A binder for this site on the DUF3052 domain-containing protein has two kinds of chemistry to satisfy at once. A helix mixes positive and negative side chains at close quarters, while the neighbouring strands present hydrophobic side chains and exposed backbone. The binder here is an antibody Fv, with heavy and light variable domains.

Target sequence: MPEKSVTQKLLFKETYTVLLLNEPENYRKTLGALPAKVTILTEANGLVDLAQVFITSKKEMEAALKKLRTSLKPSALLWLTYPKGTSKVKADINRDIIREYVEANGFKTVALISVEDTWSALRLKMV

Starting design: VH: EVQLQQSGPELVQPGASVKISCKTSGYTFTDLNIHWVKQSHGKSLEWIGGINPLNGKTSYKQSFKDKATLTVDKSSSTAYMELNSLTSEDSAVYYCATMSGDYWGQGTLVTVSA VL: DILLTQSPAILSVSPGERVSFSCRASQSIDESLHWFQQRINGSPRLLIEYASQSASGIPSRFSGSGSGTDFTLTINSVESEDIADYYCQQTFSKPYTFGSGTKLEIK

Predicted structure:
């Protein structure tokens, strides 16, 4: 049986305002059908319900977390999306590096999903 | 390719100290914290603490704060754990590991003789 | 400290059987639960991270599920090389803690 869609894995819900940062070309195709009344933003212009940020470097991770601090609702879902070790995407970052950094900087990691063959996403909560 | 190589087994008397080494290779030493885990014979695994090799910051399980001291040597990419005031309760295999356990050392047996 | 309770302490099964390991947390840990295999005289080996994500190189017969407080590791068809102790670990908050383990035996 087919399992969860990408939006289901990422916990998209109806009416969400979703911020996508640094997403790869054609990511909207990867997401597929969205739940009803979901709004996708590529620039923050208010509080959002869910943010998904694509990172390939430590510098991108640090910049994204600083930027997002003012864009998230208290209950918002935050996903850091990074290349799998098996992918061809060049990166100086991996799950362990991300986890150590965020846990030292006021977050905890609470879930991991495979987006598809190239990308994995860690969900963060503020501590 | 990532390897954590621990120092060899130790046989020691009560009251002594031991210092276990964990030499790393195959990744940038300062990128990942090193965690230490105790396993007594027939018992579960117990997290002792961790150290950030970039800045030397440590965290410890409360029961190990006065027992274990974690340090690093950046120049040799080696982490250390020193156990002091050893008793028979400290006899165990000790592991170093990265994060949720992707990479583990081979373990160091410490035996505290009566 | 977050207590992880594993049950049963020992599982005895025949080759080819499906087996499930239980781990229960004393409070919600979301999906910050990981499963390890430890064969006799070996170091622990990561099988499943974040409740359900297989670690690199792990056979497809291993799977994990659960969220919150109740977690399950499953071996779909047990093989003789699966004889080992199995541990769960939480990394939701320090101190990180492990369950007491479940020993898998082949009868």
């Amino acid at each position: 049986m087919p399992e969860k869609s990408v939006t289901q894995k990422l916990l998209f819900k109806e009416t969400y305002t979703v911020l996508l940062l640094n997403e790869p070309e054609n990511y909207r195709k990867t997401l597929g059908a969205l739940p009803a009344k979901v709004t996708i933003l590529t620039e923050a212009n208010g509080l959002v319900d869910l943010a998904q940020v694509f990172i390939t470097s430590k510098k991108e991770m640090e910049a994204a977390l600083k930027k997002l601090r003012t864009s998230l609702k208290p209950s918002a879902l935050l996903w850091l999306t990074y290349p799998k070790g098996t992918s061809k995407v060049k990166a100086d970052i991996n799950r362990d590096i991300i986890r150590e950094y965020v846990e030292a900087n006021g977050f905890k990691t609470v879930a991991l999903i495979s987006v598809e063959d190239t990308w994995s996403a860690l969900r963060l909560k503020m501590v | 390719e990532v390897q954590l190589q621990q120092s060899g087994p130790e046989l020691v008397q009560p009251g002594a100290s031991v210092k276990i080494s964990c030499k790393t290779s195959g990744y940038t030493f300062t990128d990942l914290n090193i965690h230490w885990v105790k396993q007594s014979h027939g018992k579960s695994l117990e997290w002792i603490g961790g150290i950030n090799p970039l800045n030397g910051k440590t965290s410890y399980k409360q029961s190990f704060k006065d027992k274990a001291t974690l340090t690093v040597d950046k120049s040799s990419s080696t982490a250390y754990m020193e156990l002091n005031s050893l008793t028979s309760e400290d006899s165990a295999v000790y592991y170093c590991a990265t994060m949720s356990g992707d990479y583990w050392g081979q373990g160091t047996l410490v035996t505290v003789s009566a | 400290d977050i207590l992880l309770t594993q049950s049963p302490a020992i599982l005895s099964v025949s080759p080819g059987e499906r087996v499930s390991f239980s781990c229960r947390a004393s409070q919600s840990i979301d999906e910050s639960l990981h499963w390890f295999q430890q064969r006799i005289n070996g170091s622990p080996r990561l099988l499943i991270e974040y409740a359900s994500q297989s670690a690199s190189g792990i056979p497809s017969r291993f799977s994990g599920s659960g969220s919150g407080t109740d977690f399950t590791l499953t071996i779909n068809s047990v093989e003789s090389e699966d004889i080992a102790d199995y541990y769960c670990q939480q990394t939701f908050s320090k101190p990180y803690t492990f369950g007491s383990g479940t020993k898998l035996e082949i009868k």

All structures and binding outcomes below come from computation, and none has been measured. Binder residues carry the prefix H: or L: for the heavy or light chain, and unprefixed residues belong to the target. Numbering is sequential along each chain. Each mutant is made from, and compared with, the template, meaning the best design so far.

Q: H:Ser100, in CDR-H3, hydrogen-bonds to Arg99 on the target helix. What happens with glutamate in place of H:Ser100?

A: The result is a large predicted loss, and the mutant cannot be placed reliably on the target. An acid might seem a natural partner for arginine, but Asp96 is also nearby. Charge repulsion or the longer side chain may be responsible.

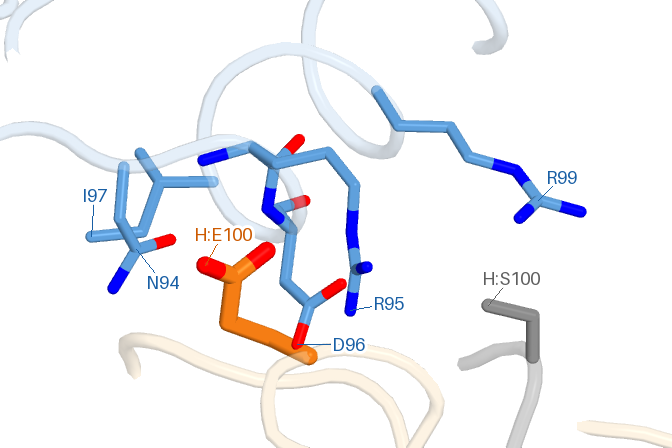
Glutamate in place of H:Ser100, overlaid on the template's pose near Arg95, Asp96 and Arg99, with the old side chain gray, the new one orange and target residues blue. In every panel, a dashed line is a polar contact in that particular model; a bond that most other predictions lack is treated as absent in the text.

Q: L:Ser32, in CDR-L1, hydrogen-bonds to the backbone of Thr109. How does lysine in place of L:Ser32 fare?

A: It brings a large predicted loss, with no dependable model of the complex. A serine that reaches the target's backbone probably sits in a tight space, which a long, charged side chain would struggle to fit.

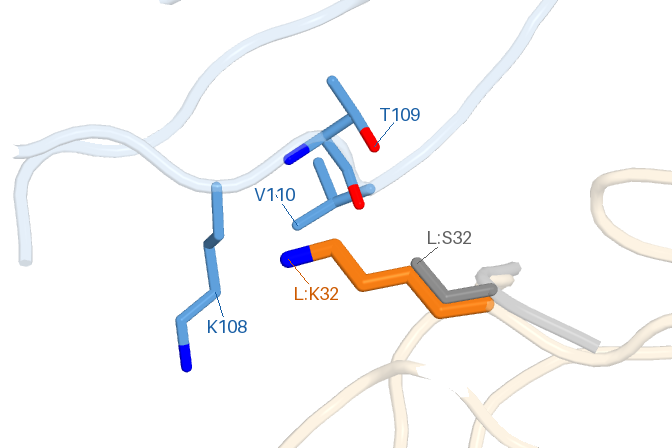
Lysine in place of L:Ser32, overlaid on the template's pose beside Lys108, Thr109 and Val110.

Q: L:Gln53, in CDR-L2, rests against Leu112 on a target strand. What does tryptophan in place of L:Gln53 do?

A: This is a predicted loss. The ring touches Ile113 and Ser114 as well as Leu112, but across the interface H:Asp31 and H:Leu32 lose contact with Ile97. The added bulk may shift the antibody at the heavy chain's expense.

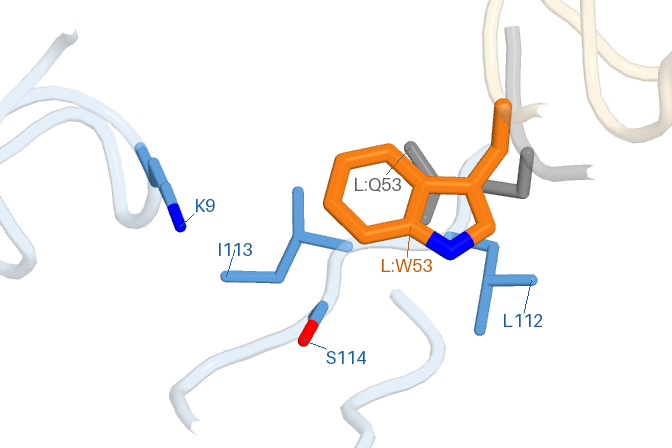
Tryptophan in place of L:Gln53, with Lys9, Leu112, Ile113 and Ser114.

Q: What about asparagine in place of L:Ser32, the residue bonded to the Thr109 backbone?

A: A large predicted loss follows, and the binding arrangement becomes uncertain. Asparagine is neutral and can form hydrogen bonds, so polarity alone seems insufficient. Its amide may be too big to stand in for the hydroxyl.

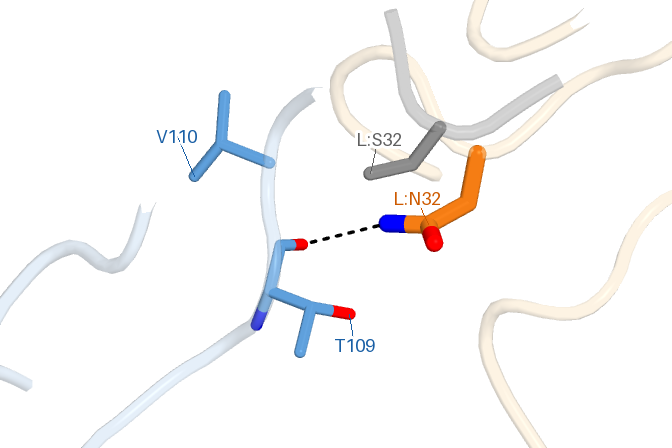
Asparagine in place of L:Ser32, with Thr109 and Val110.

Q: L:Glu31, in CDR-L1, forms a backbone-to-backbone hydrogen bond with Val110 and lies against Ala111. What comes of aspartate in place of L:Glu31?

A: Although the charge is unchanged, the predicted loss is large and no trustworthy complex emerges. Aspartate holds its carboxylate closer to the main chain, where it might disturb the backbone pairing.

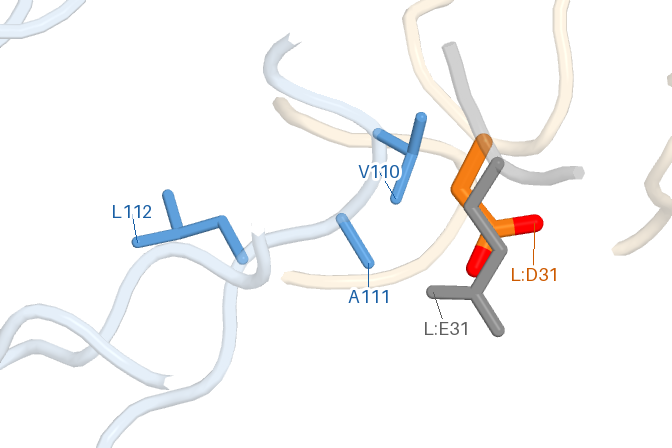
Aspartate in place of L:Glu31, with Val110, Ala111 and Leu112.

Q: L:Tyr50, in CDR-L2, hydrogen-bonds to Thr109 and packs against it, Val110, Ala111, Leu112 and Leu122. How does asparagine in place of L:Tyr50 compare?

A: The mutant shows a large predicted loss and has no well-defined position on the target. A short amide probably can neither cover this largely hydrophobic patch nor reach as far as the tyrosine hydroxyl.

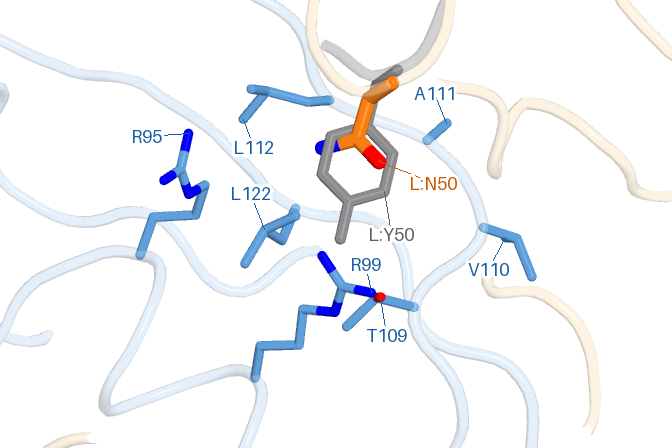
Asparagine in place of L:Tyr50, overlaid on the template's pose near Arg99, Thr109, Val110, Ala111, Leu112 and Leu122.

Q: H:Asn33, in CDR-H1, touches Glu100 on the helix and hydrogen-bonds to it. What happens with serine in place of H:Asn33?

A: It gives a predicted gain and becomes the template. Serine keeps the hydrogen bond without the packing. Meanwhile L:Tyr50 comes against Arg99, and L:Thr91 eases away from it. The smaller donor may let the helix settle more comfortably.

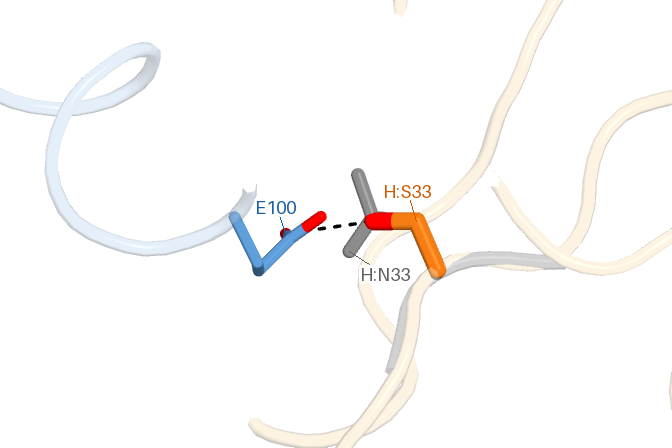
Serine in place of H:Asn33, with Glu100.

Q: In this template, H:Ser100 hydrogen-bonds to Arg95 and Asp96. What does aspartate in place of H:Ser100 do?

A: It causes a large predicted loss. A salt bridge forms with Arg95, but the bond to Asp96 disappears, as do L:Tyr50's packing on Arg99 and L:Phe92's backbone hydrogen bond to Lys108. As with glutamate, a negative charge near Asp96 probably costs more than a neighbouring arginine repays.

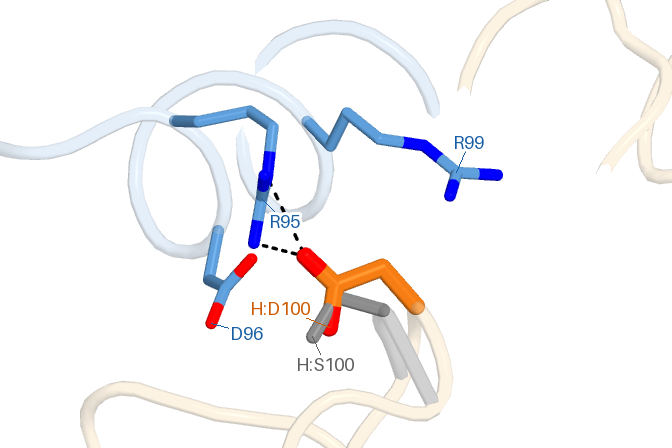
Aspartate in place of H:Ser100, with Arg95, Asp96 and Arg99.

Q: How does threonine in place of H:Ser100 fare at the same spot, where serine bonds to Arg95 and Asp96?

A: The prediction is essentially unchanged, so serine stays. Threonine keeps the bond to Asp96, gives up the one to Arg95 and leans on Arg99. A small, neutral hydroxyl, able to donate or accept hydrogen bonds, appears to suit these mixed charges.

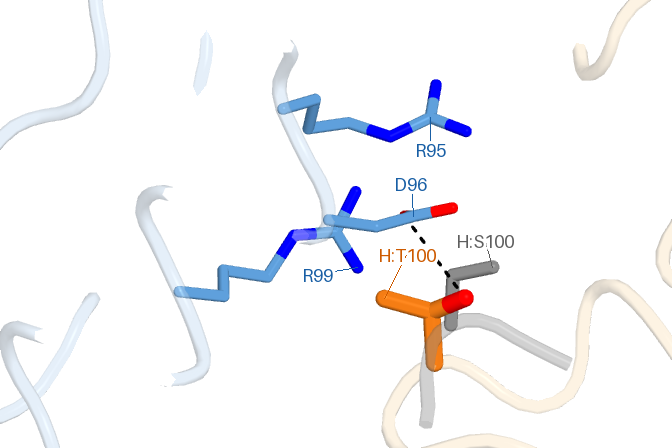
Threonine in place of H:Ser100, with Arg95, Asp96 and Arg99.

Q: L:Thr91, in CDR-L3, now only grazes Arg99. What follows from valine in place of L:Thr91?

A: The outcome is a predicted loss. Valine packs against Arg99, but neighbouring L:Phe92 loses its backbone hydrogen bond to Lys108. Exchanging a hydroxyl for a methyl may nudge the loop, or leave the arginine in less polar surroundings.

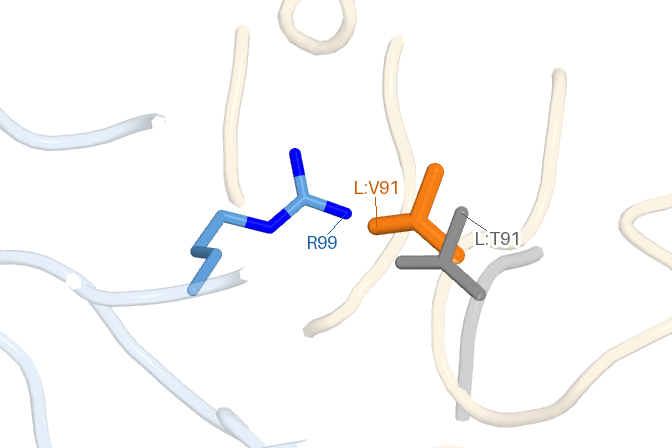
Valine in place of L:Thr91, with Arg99.

Q: What happens with tyrosine in place of L:Ser32, whose hydrogen bond goes to the Thr109 backbone?

A: The predicted loss is large, and the modelling finds no convincing way to seat the antibody. Tyrosine retains a hydroxyl but carries it beyond a bulky ring, which again suggests a shortage of room.

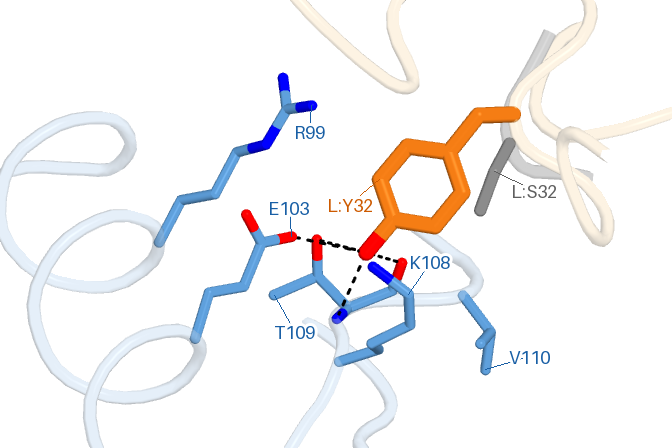
Tyrosine in place of L:Ser32, with Arg99, Glu103, Lys108, Thr109 and Val110.

Q: L:Phe92, in CDR-L3, lies against Lys108 and Val110 and makes a backbone hydrogen bond to Lys108. How does isoleucine in place of L:Phe92 compare?

A: There is no clear predicted gain or loss, and the template stands. Isoleucine covers the same residues, though the hydrogen bond and L:Tyr50's packing on Arg99 are gone. Hydrophobic contact seems to matter more here than an aromatic ring.

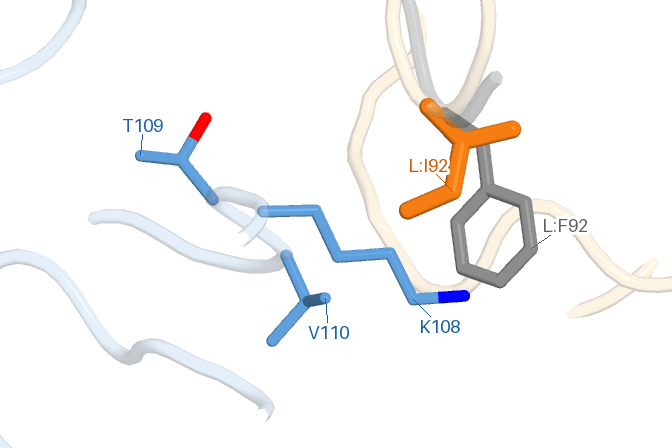
Isoleucine in place of L:Phe92, with Lys108, Thr109 and Val110.

Q: H:Leu32, in CDR-H1, packs against Asp96 and Ile97 near the start of the helix. What does tyrosine in place of H:Leu32 do?

A: A predicted gain makes this mutant the new template, carrying H:Ser33 with it. Tyrosine stays against Asp96 and trades Ile97 for Asn94 in the adjoining loop, which it both touches and hydrogen-bonds to. H:Asn52 also meets Glu100, while L:Tyr50 stops packing on Arg99. A ring with a polar tip probably matches this polar corner better than leucine.

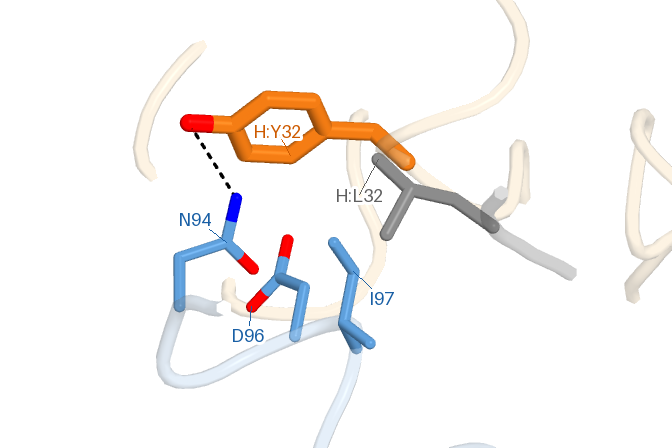
Tyrosine in place of H:Leu32, with Asn94, Asp96 and Ile97.

Q: H:Met99, in CDR-H3, lies along Arg99 and Glu100. What comes of asparagine in place of H:Met99?

A: This mutation is a predicted loss. Asparagine hydrogen-bonds to the backbone of Asp96 and bonds through its own backbone to Arg99, but the packing is lost. Charged side chains have nonpolar stems, and covering them with methionine is apparently worth more than the new bonds.

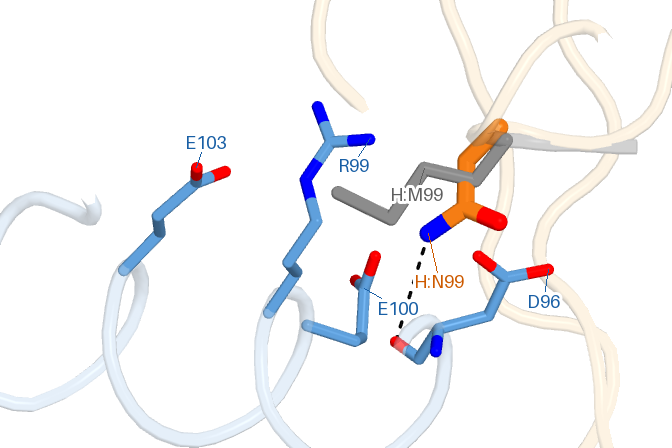
Asparagine in place of H:Met99, with Asp96, Arg99, Glu100 and Glu103.

Q: L:Glu31 pairs with the Val110 backbone and touches Ala111. What happens with glutamine in place of L:Glu31?

A: Predicted binding stays about level, and glutamate is retained. Glutamine preserves both interactions. Set beside the aspartate mutant, this suggests that side-chain length matters here and the negative charge is dispensable.

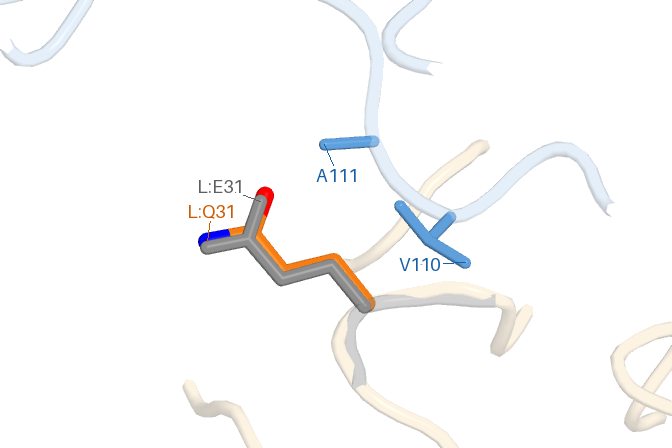
Glutamine in place of L:Glu31, with Val110 and Ala111.

Q: How does methionine in place of L:Gln53, which rests on Leu112, fare?

A: It yields a predicted loss. Like tryptophan, methionine extends the contact to Ile113 and Ser114, and this time L:Phe92 loses its backbone bond to Lys108. Both hydrophobic replacements may disturb the fit elsewhere, though the contacts do not establish how.

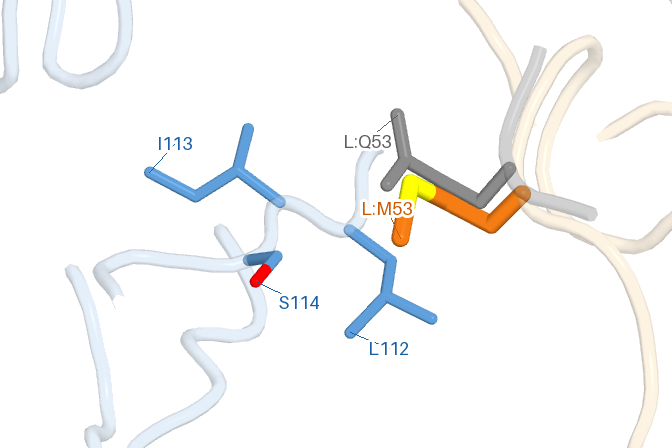
Methionine in place of L:Gln53, with Leu112, Ile113 and Ser114.

Q: What follows from glutamate in place of L:Ser32, the partner of the Thr109 backbone?

A: A large predicted loss results, leaving the antibody's placement unresolved. Positive, negative, neutral and aromatic replacements have all fared alike here. Each is bigger than serine, so crowding is the simplest inference.

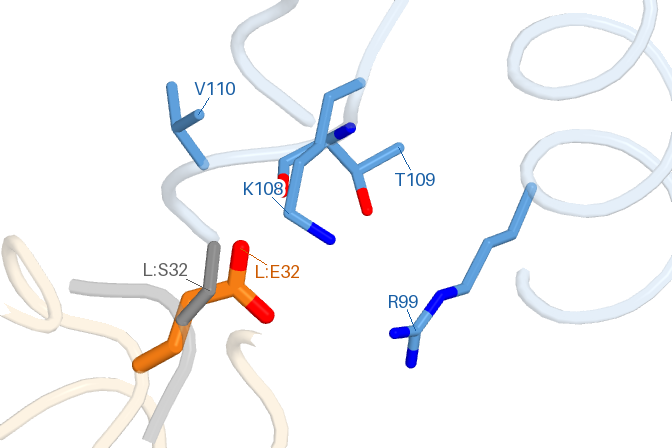
Glutamate in place of L:Ser32, with Arg99, Lys108, Thr109 and Val110.

The best design overall has serine in place of H:Asn33 and tyrosine in place of H:Leu32. It shows a large predicted gain over the start, and its interface is modelled with confidence.

Final design: VH: EVQLQQSGPELVQPGASVKISCKTSGYTFTDYSIHWVKQSHGKSLEWIGGINPLNGKTSYKQSFKDKATLTVDKSSSTAYMELNSLTSEDSAVYYCATMSGDYWGQGTLVTVSA VL: DILLTQSPAILSVSPGERVSFSCRASQSIDESLHWFQQRINGSPRLLIEYASQSASGIPSRFSGSGSGTDFTLTINSVESEDIADYYCQQTFSKPYTFGSGTKLEIK

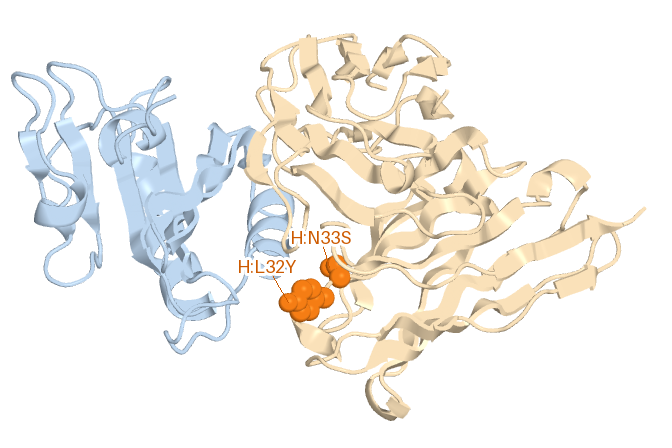
The whole final complex, with the target pale blue, the binder pale orange and the side chains that differ from the start as orange spheres.

On the helix side, the predictions favor neutral side chains with well-placed hydroxyls: tyrosine at H:32 reaching Asn94, serine at H:33 for Glu100, and serine or threonine at H:100 among Arg95, Asp96 and Arg99. They also favor methionine's packing at H:99.

On the strand side, they favor the broad ring of L:Tyr50, a small serine at L:32 against the Thr109 backbone, glutamate or glutamine at L:31 pairing with Val110, and phenylalanine or isoleucine at L:92. The modelled interface also includes salt bridges from H:Asp102 and L:Glu49 to Arg95 and from L:Asp30 to Lys125, plus a hydrogen bond from L:Tyr96 to Glu103, though no mutant tests these.

The predictions argue against acids at H:100, larger residues at L:32, aspartate at L:31, a short amide at L:50 or H:99, and hydrophobic replacements at L:53 or L:91. Here an extra contact or salt bridge often comes with a predicted loss, so each is best judged by what happens to the rest of the interface.